# Nanobody substitutions against a MmcQ/YjbR family protein

The target is a MmcQ/YjbR family DNA-binding protein from *Streptosporangium*.

Target sequence: MAVVDDVRALGIELERSYHAYVRGRLKFRVGQIVYAAFSVDESVMGFAFPKEERAALVVGDPRKFQMPAASELRFNWVHADLALLEPAEAREFVVDAWRMVVPNKLSRAYDLAHPDGPG

Starting nanobody, numbered sequentially rather than by an antibody scheme: EVQLVESGGGLVQPGGSLRLSCAASGRTSGTALLAWFRQAPGQEREFVAGILWLTRRPLYADSVRGRFTNSRDNSKNTLYLQMNSLRAEDTAVYYCAALPTETALRYYVTDEDFYWGQGTLVTVSS

Predicted starting complex, target first:
């Protein structure tokens, strides 16, 4: 079962990535783009995910994954209940969200440095 | 606009293996999810496994994770489900299903939004 500390380090270690807190909520950013964000109690992770496939992801496990608020539907965004993810699963989602907000060159450089994934 | 034909069902002993195939034809380029569902008698249809088209991410229900492997043969437009370590509770009619990309953008997705195959029966029994 995952908690924010299973992914917290990735928010700094990934190229161009940093932490921000906005109104008590932890966010991972590249530049001005938020690619992961956590609820105040850190039980829910919102993360960048292709909107063309997020309903399909939710179909696969509606307890783990939830559609974002109706006002957020135009964004590439989805929610997960962290407690229902394995830590390695949560780390993979965070890295994939980061890939969506960096140039492909950085994503490929990450793969070369981590042939077994984010650990 | 998508036709799905399942095959490979049958009778198998507990602990055995079986491989299901789903041949897809028609307009497949607009698919967000190609998946397997199953329905046992008296139960609701449940998601088993699938592959997201854009991200290529495999998805598995917790009950089958580690035992079932799905894969796609792009040259034949075929989705496979390799089922290992089969148990009596895996007995069901297995359906191949496709969720179109346009429908996958909706806020709510229901069974009526999928294209469904005819189903193939898998029985796990001594």

All structures and binding effects described here are computed, not measured.

## The CDR loops along the target's helices

Q: The first mutant takes the starting nanobody as its parent. What follows from L33F in CDR1 and A104L in CDR3?

A: Predicted binding is greatly reduced, and the parent is kept. In the parent, Leu33 rests against target Ala56, while Ala104 grazes target Lys51, Glu52 and Ala55. Larger side chains may crowd this surface, but the mutant has no reliable pose to confirm that.

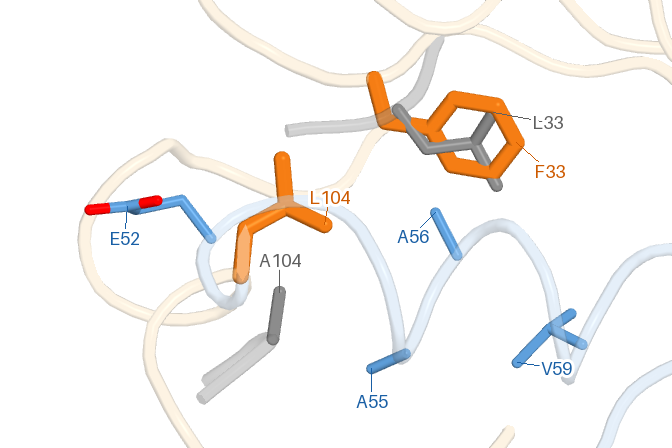
A104L and L33F, with old side chains gray, new ones orange, and target Glu52, Ala55, Ala56 and Val59 blue. In every panel, a dashed line is a polar contact in that particular model; a bond that most other predictions lack is treated as absent in the text.

Q: How does T55F in CDR2 fare with Y107K in CDR3?

A: The modelled interface deteriorates. Binder Thr55 hydrogen-bonds to target Glu53 through both backbone and side chain, whereas phenylalanine, lacking a hydroxyl, finds no lasting contact. Binder Lys107 retains the tyrosine's contact with target Leu73 and trades Ala70 for a hydrogen bond to the Pro68 backbone. The pose also shifts, plausibly because the Glu53 bonds are lost.

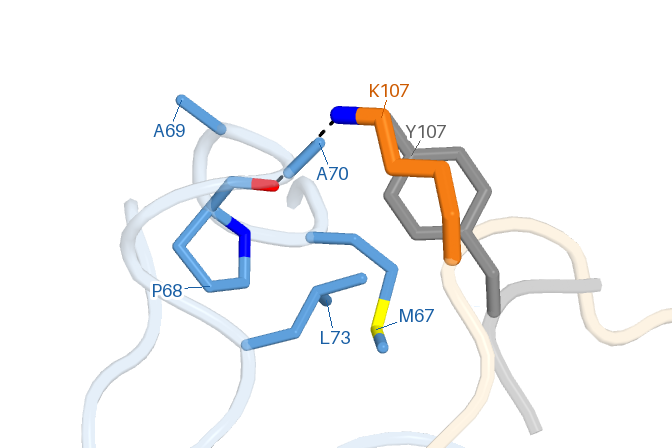
Y107K beside target Met67, Pro68, Ala70 and Leu73.

Q: What do the CDR3 substitutions Y107H and F114Y do?

A: They are predicted to weaken binding. The smaller histidine reaches target Leu73 but no longer Ala70, and either ring at binder position 114 only brushes target Val59. Lost packing at 107 may be the cost, although binder Leu52 gains contact with target Phe49.

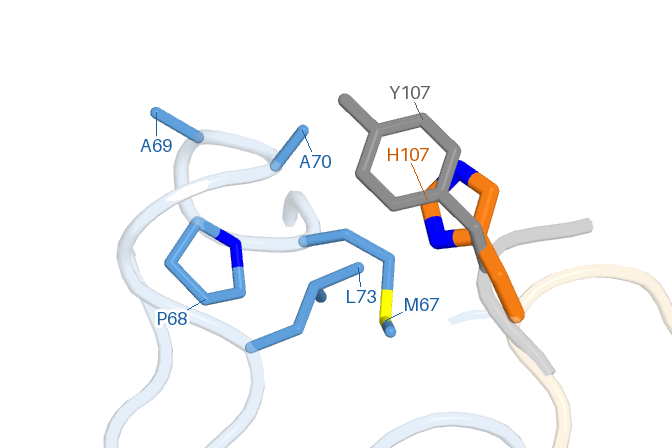
Y107H beside target Pro68, Ala70 and Leu73.

Q: What happens when A104L is paired with T101D, also in CDR3?

A: This mutant is far inferior by the score and cannot be placed with confidence. The parent's Thr101 lies against target Glu52, so aspartate could bring charge repulsion. Leucine at 104 may again be too bulky.

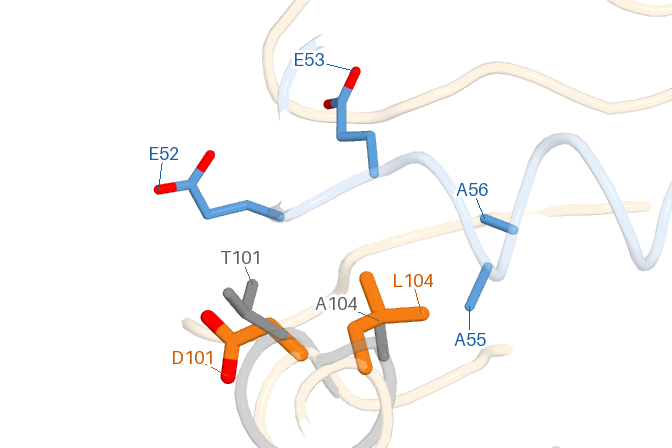
A104L and T101D near target Glu52, Glu53, Ala55 and Ala56.

## CDR2 and CDR3 around target Glu53

Q: How does L33F perform alongside L54I and R57H in CDR2?

A: Predicted binding is reduced. The parent's Arg57 lies against target Phe93 and forms a salt bridge with Asp96, which a shorter, mostly neutral histidine is unlikely to preserve. With no dependable pose, that possibility cannot be separated from the effects of the other two substitutions.

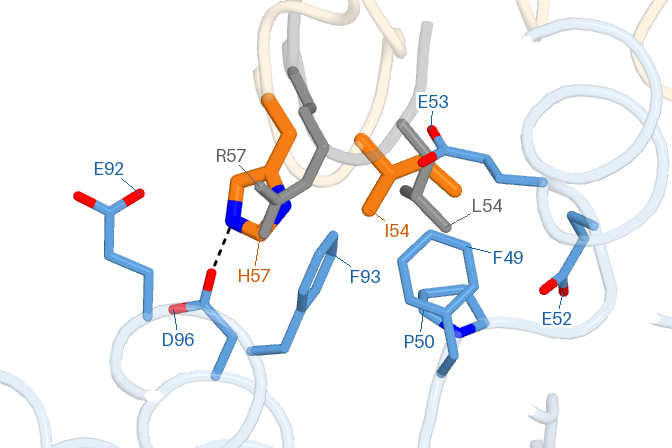
R57H and L54I near target Pro50, Glu53, Phe93 and Asp96.

Q: What comes of L52K and L54M in CDR2 with L105F in CDR3?

A: The modelled interface deteriorates sharply, leaving no trustworthy pose. All three parental leucines pack against the target: Leu52 on its Glu53 and Ala56, Leu54 on its Pro50 and Glu53, and Leu105 on its Lys51 and Glu52. Burying a charge at binder position 52 is one possible cause.

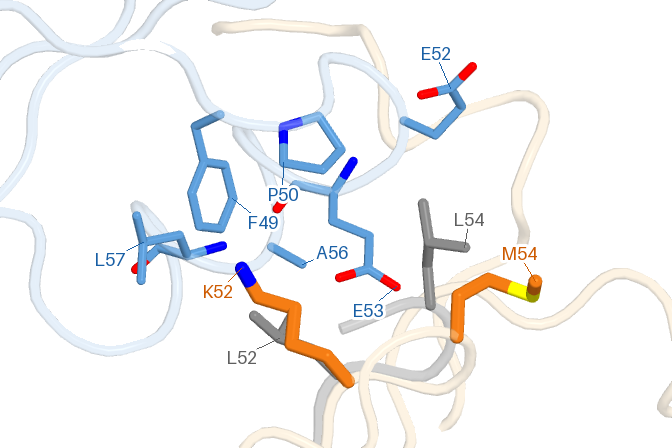
L52K and L54M overlaid on the parent's pose, near target Pro50, Glu53 and Ala56.

Q: What is the effect of L54I in CDR2 with A104G in CDR3?

A: Predicted binding is improved, and this mutant becomes the parent. Where alanine made only glancing contact, binder Gly104 forms a backbone hydrogen bond to target Arg54, suggesting that losing the methyl lets the loop bend or approach more closely. Binder Ile54 keeps the backbone bond to target Glu53 but gives up Pro50. Neither substitution is tested alone.

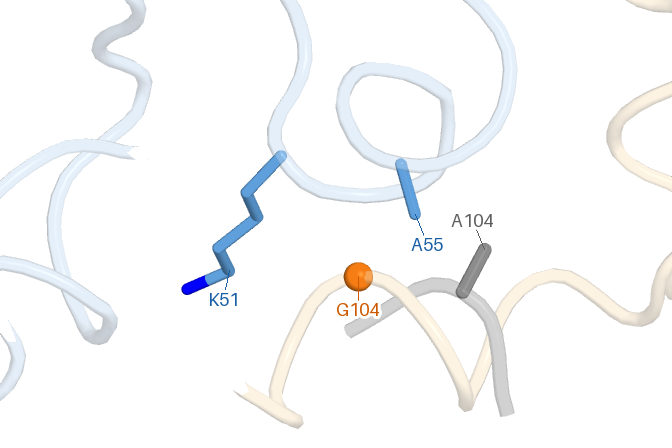
A104G near target Lys51 and Ala55, with the earlier binder overlaid on the mutant's pose.

Q: How does this parent respond to L52H and R57K in CDR2?

A: The pair is predicted to weaken binding greatly. In this parent, Leu52 meets target Ala56, and Arg57 contacts target Phe93 while pairing with Glu89. Polar histidine may suit the alanine poorly, and lysine keeps the charge with a different shape, but the mutant's placement is too uncertain to tell which matters.

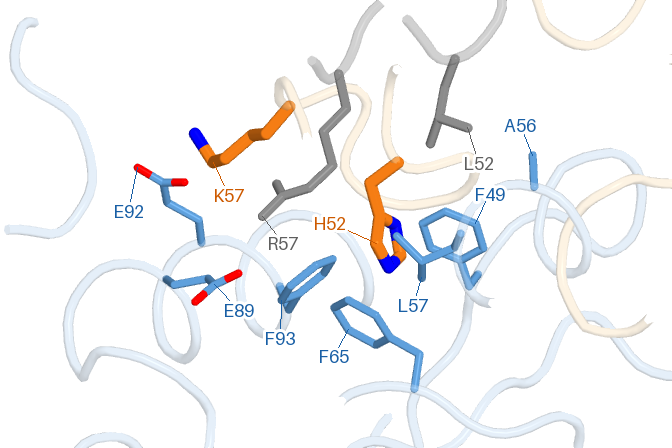
L52H and R57K overlaid on the parent's pose, near target Ala56, Glu89 and Phe93.

Q: What about L52K in CDR2 with R106P in CDR3?

A: The result is far inferior by the score, with no convincing pose. Lysine again puts a charge where binder Leu52 meets target Ala56. Binder Arg106 only skims target Met67 and Leu73, though proline could distort its loop.

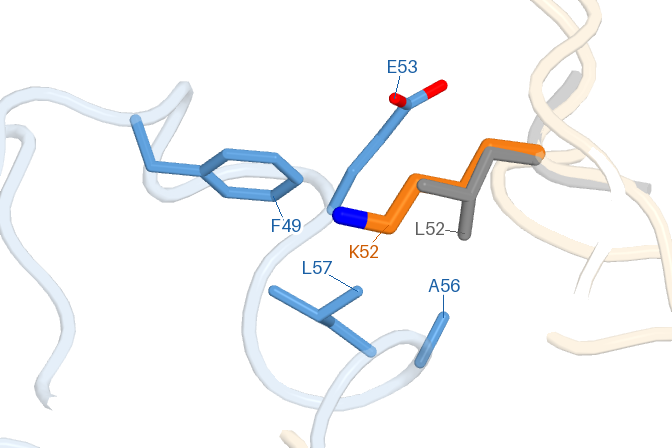
L52K overlaid on the parent's pose, near target Phe49, Glu53, Ala56 and Leu57.

Q: What do L52P in CDR2 and T103A in CDR3 bring?

A: Predicted binding is essentially unchanged, so the parent stays. Binder Pro52 preserves the contact with target Ala56 and adds Glu53, while Ala103, like the threonine, hardly engages the target. Compared with the lysine and histidine mutants, this suggests that position 52 tolerates a new shape if it remains nonpolar.

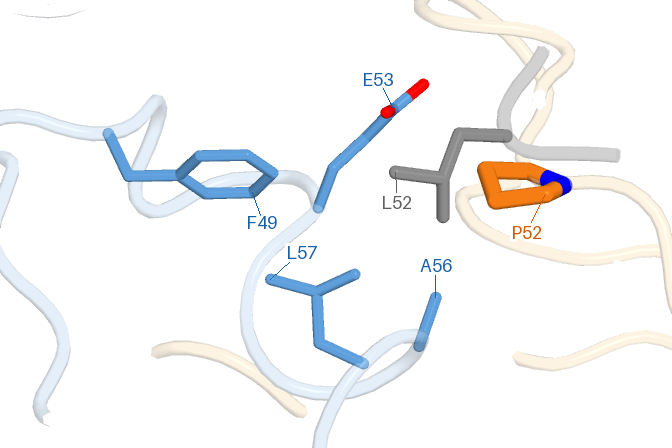
L52P beside target Phe49, Glu53, Ala56 and Leu57.

## CDR3 over target residues 52 to 73

Q: How do G104S and V109F, both in CDR3, turn out?

A: The mutant is inferior by the score. Binder Ser104 keeps the bond to target Arg54 and adds hydrogen bonds to the backbone of Glu52 and Ala55. Binder Phe109 covers target Ala55, Val58, Val59 and Met67, a patch that valine scarcely reaches. These added contacts do not explain the result.

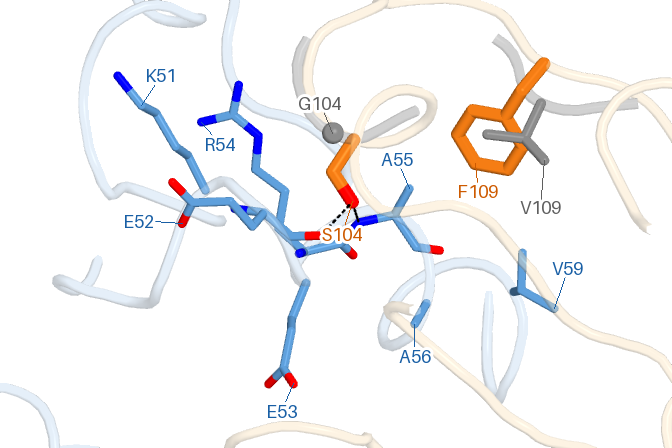
G104S and V109F near target Glu52, Arg54, Ala55 and Val59.

Q: What happens with L99F and G104R in the same loop?

A: Predicted binding is much reduced. Binder Phe99 meets target Ala55 and Ala56 just as leucine does, but binder Arg104 loses the backbone bond to target Arg54 and holds no stable contact. Glycine's site probably cannot accommodate so long a side chain, although L99F may contribute.

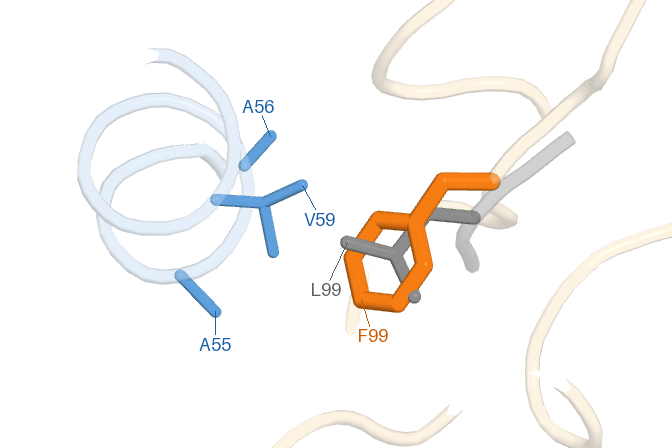
L99F beside target Ala55, Ala56 and Val59.

Q: What is the outcome of W53L in CDR2 with T101K in CDR3?

A: The modelled interface improves, and both substitutions pass into the parent. Binder Leu53 makes a backbone hydrogen bond to target Glu53, which the preceding parent's tryptophan only grazes. Binder Lys101 lies against target Glu52 as threonine did, and its positive charge may suit that acidic neighbour. Binder Thr55 also regains target Pro50, and binder Arg57 its salt bridge to target Asp96, so the gain has several possible sources.

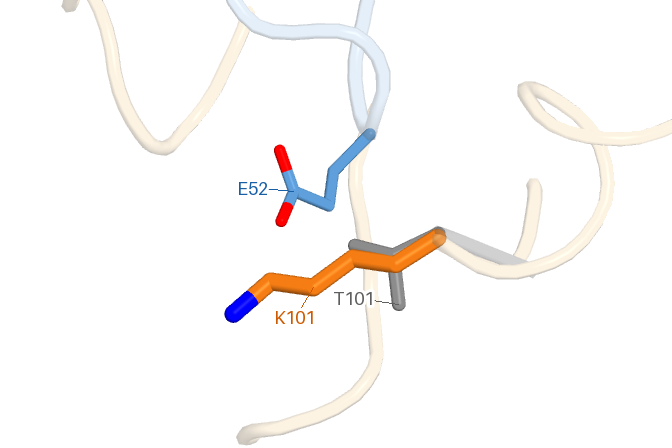
T101K beside target Glu52.

Q: How does R57M in CDR2 combine with Y107K and V109F in CDR3?

A: Together they are predicted to strengthen binding, and all three are carried forward. Binder Met57 stays against target Phe93 without arginine's salt bridge. Binder Lys107 exchanges tyrosine's packing against target Met67 and Ala70 for a hydrogen bond to the Pro68 backbone. Binder Phe109 reaches further than valine, spanning target Ala55, Val58, Val59 and Met67.

Covering that nonpolar patch plausibly helps. Y107K and V109F each appeared earlier in an inferior mutant, a reminder that a combination's outcome need not apply to each member.

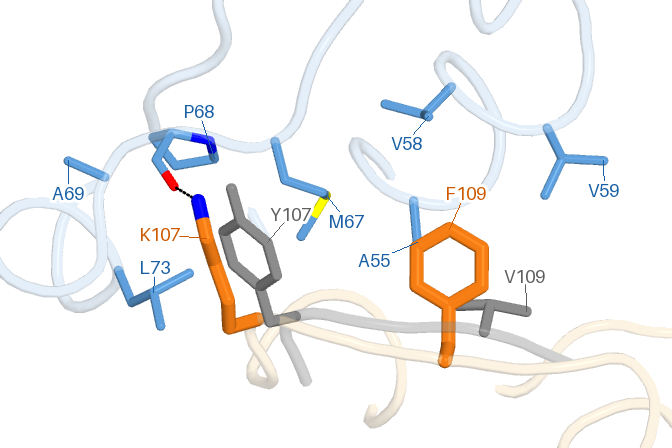
Y107K and V109F near target Ala55, Val58, Val59, Met67 and Pro68.

## The target surface around Ala55 and Val59

Q: What results from T55R in CDR2 with L99F and K101N in CDR3?

A: The modelled interface deteriorates severely. Binder Arg55 gains a salt bridge to target Asp96 and keeps the backbone bond to Glu53, but threonine's side-chain bond is gone. Binder Asn101 largely lets go of target Glu52. Binder Phe99 extends to target Val59 as binder Leu33 and Phe47 lose it, suggesting that the ring displaces its neighbours.

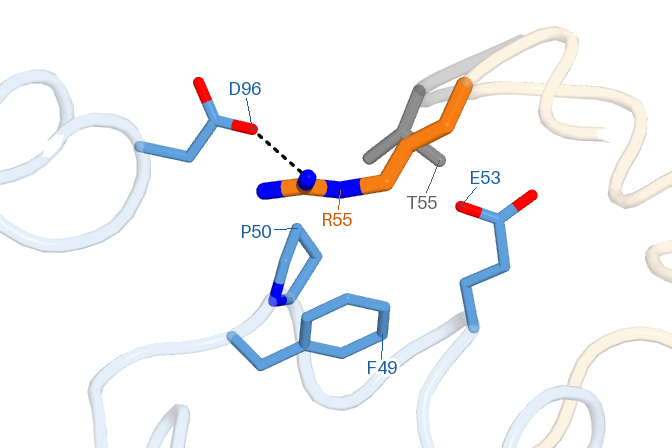
T55R near target Phe49, Pro50, Glu53 and Asp96.

Q: And if L99F comes with A32F in CDR1 and L53M in CDR2?

A: This mutant is far inferior by the score. Binder Phe32 adds target Glu52 to alanine's Glu53 contact, while binder Lys101 loses Glu52. Binder Met53 retains its backbone bond. Once more, binder Phe99 reaches target Val59 as binder Leu33 and Phe47 lose it, so the new rings may be disrupting existing packing.

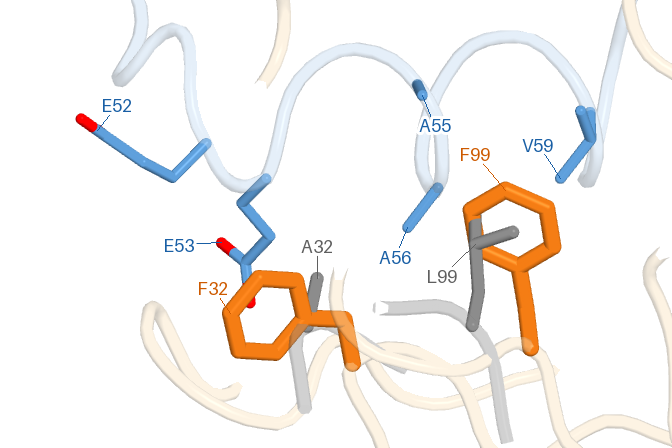
L99F and A32F near target Glu52, Glu53, Ala56 and Val59.

Q: What do R106I and F109Y do in CDR3?

A: They are predicted to weaken binding markedly. Binder position 106 makes only marginal contact either way. Binder Tyr109 hydrogen-bonds to the backbone of target Val59 but loses phenylalanine's packing against Val58 and Met67. The hydroxyl may draw the ring off this nonpolar patch, though R106I could also affect the loop.

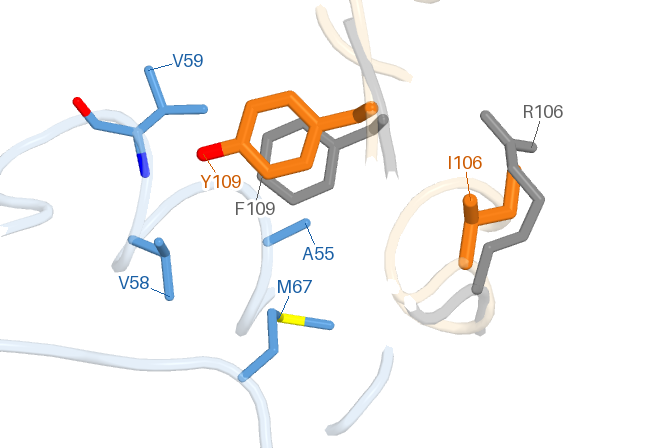
F109Y and R106I near target Ala55, Val58, Val59 and Met67.

## The whole interface

The best design is the mutant that adds R57M, Y107K and V109F to the retained L54I, A104G, W53L and T101K. It is far superior to the starting nanobody by the score, and its interface is predicted with confidence.

Final sequence: EVQLVESGGGLVQPGGSLRLSCAASGRTSGTALLAWFRQAPGQEREFVAGILLITRMPLYADSVRGRFTNSRDNSKNTLYLQMNSLRAEDTAVYYCAALPKETGLRKYFTDEDFYWGQGTLVTVSS

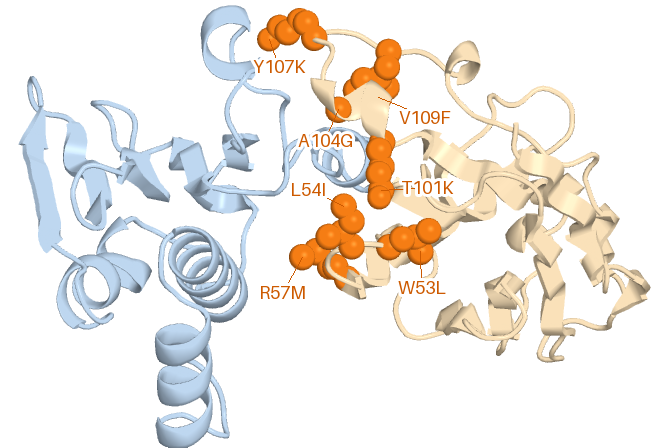
The final complex, with the target pale blue, the binder pale orange and side chains that differ from the start as orange spheres.

The predictions favor a CDR2 that surrounds target Glu53 with backbone hydrogen bonds from binder positions 53 to 55, plus the hydroxyl of Thr55. Binder position 52 appears to need a nonpolar residue, either leucine or proline, while methionine at 57 can cover target Phe93 without a salt bridge.

Along the target's Ala55, Ala56 and Val59, the favored binder has leucines at 33 and 99, framework Phe47, and a phenylalanine at 109 that also reaches target Val58 and Met67. Its CDR3 places glycine at 104 to bond with target Arg54, lysine at 101 beside target Glu52, and lysine at 107 by the backbone of target Pro68.

The predictions disfavor mutants with phenylalanine at binder positions 33 or 99, lysine or histidine at 52, bulky replacements at 55, aspartate or asparagine at 101, larger residues in place of Gly104, or tyrosine at 109. Because every mutant combines substitutions, these preferences are inferences. Overall, the target appears to reward nonpolar bulk where there is room for it, provided that existing hydrogen bonds and neighbouring packing survive.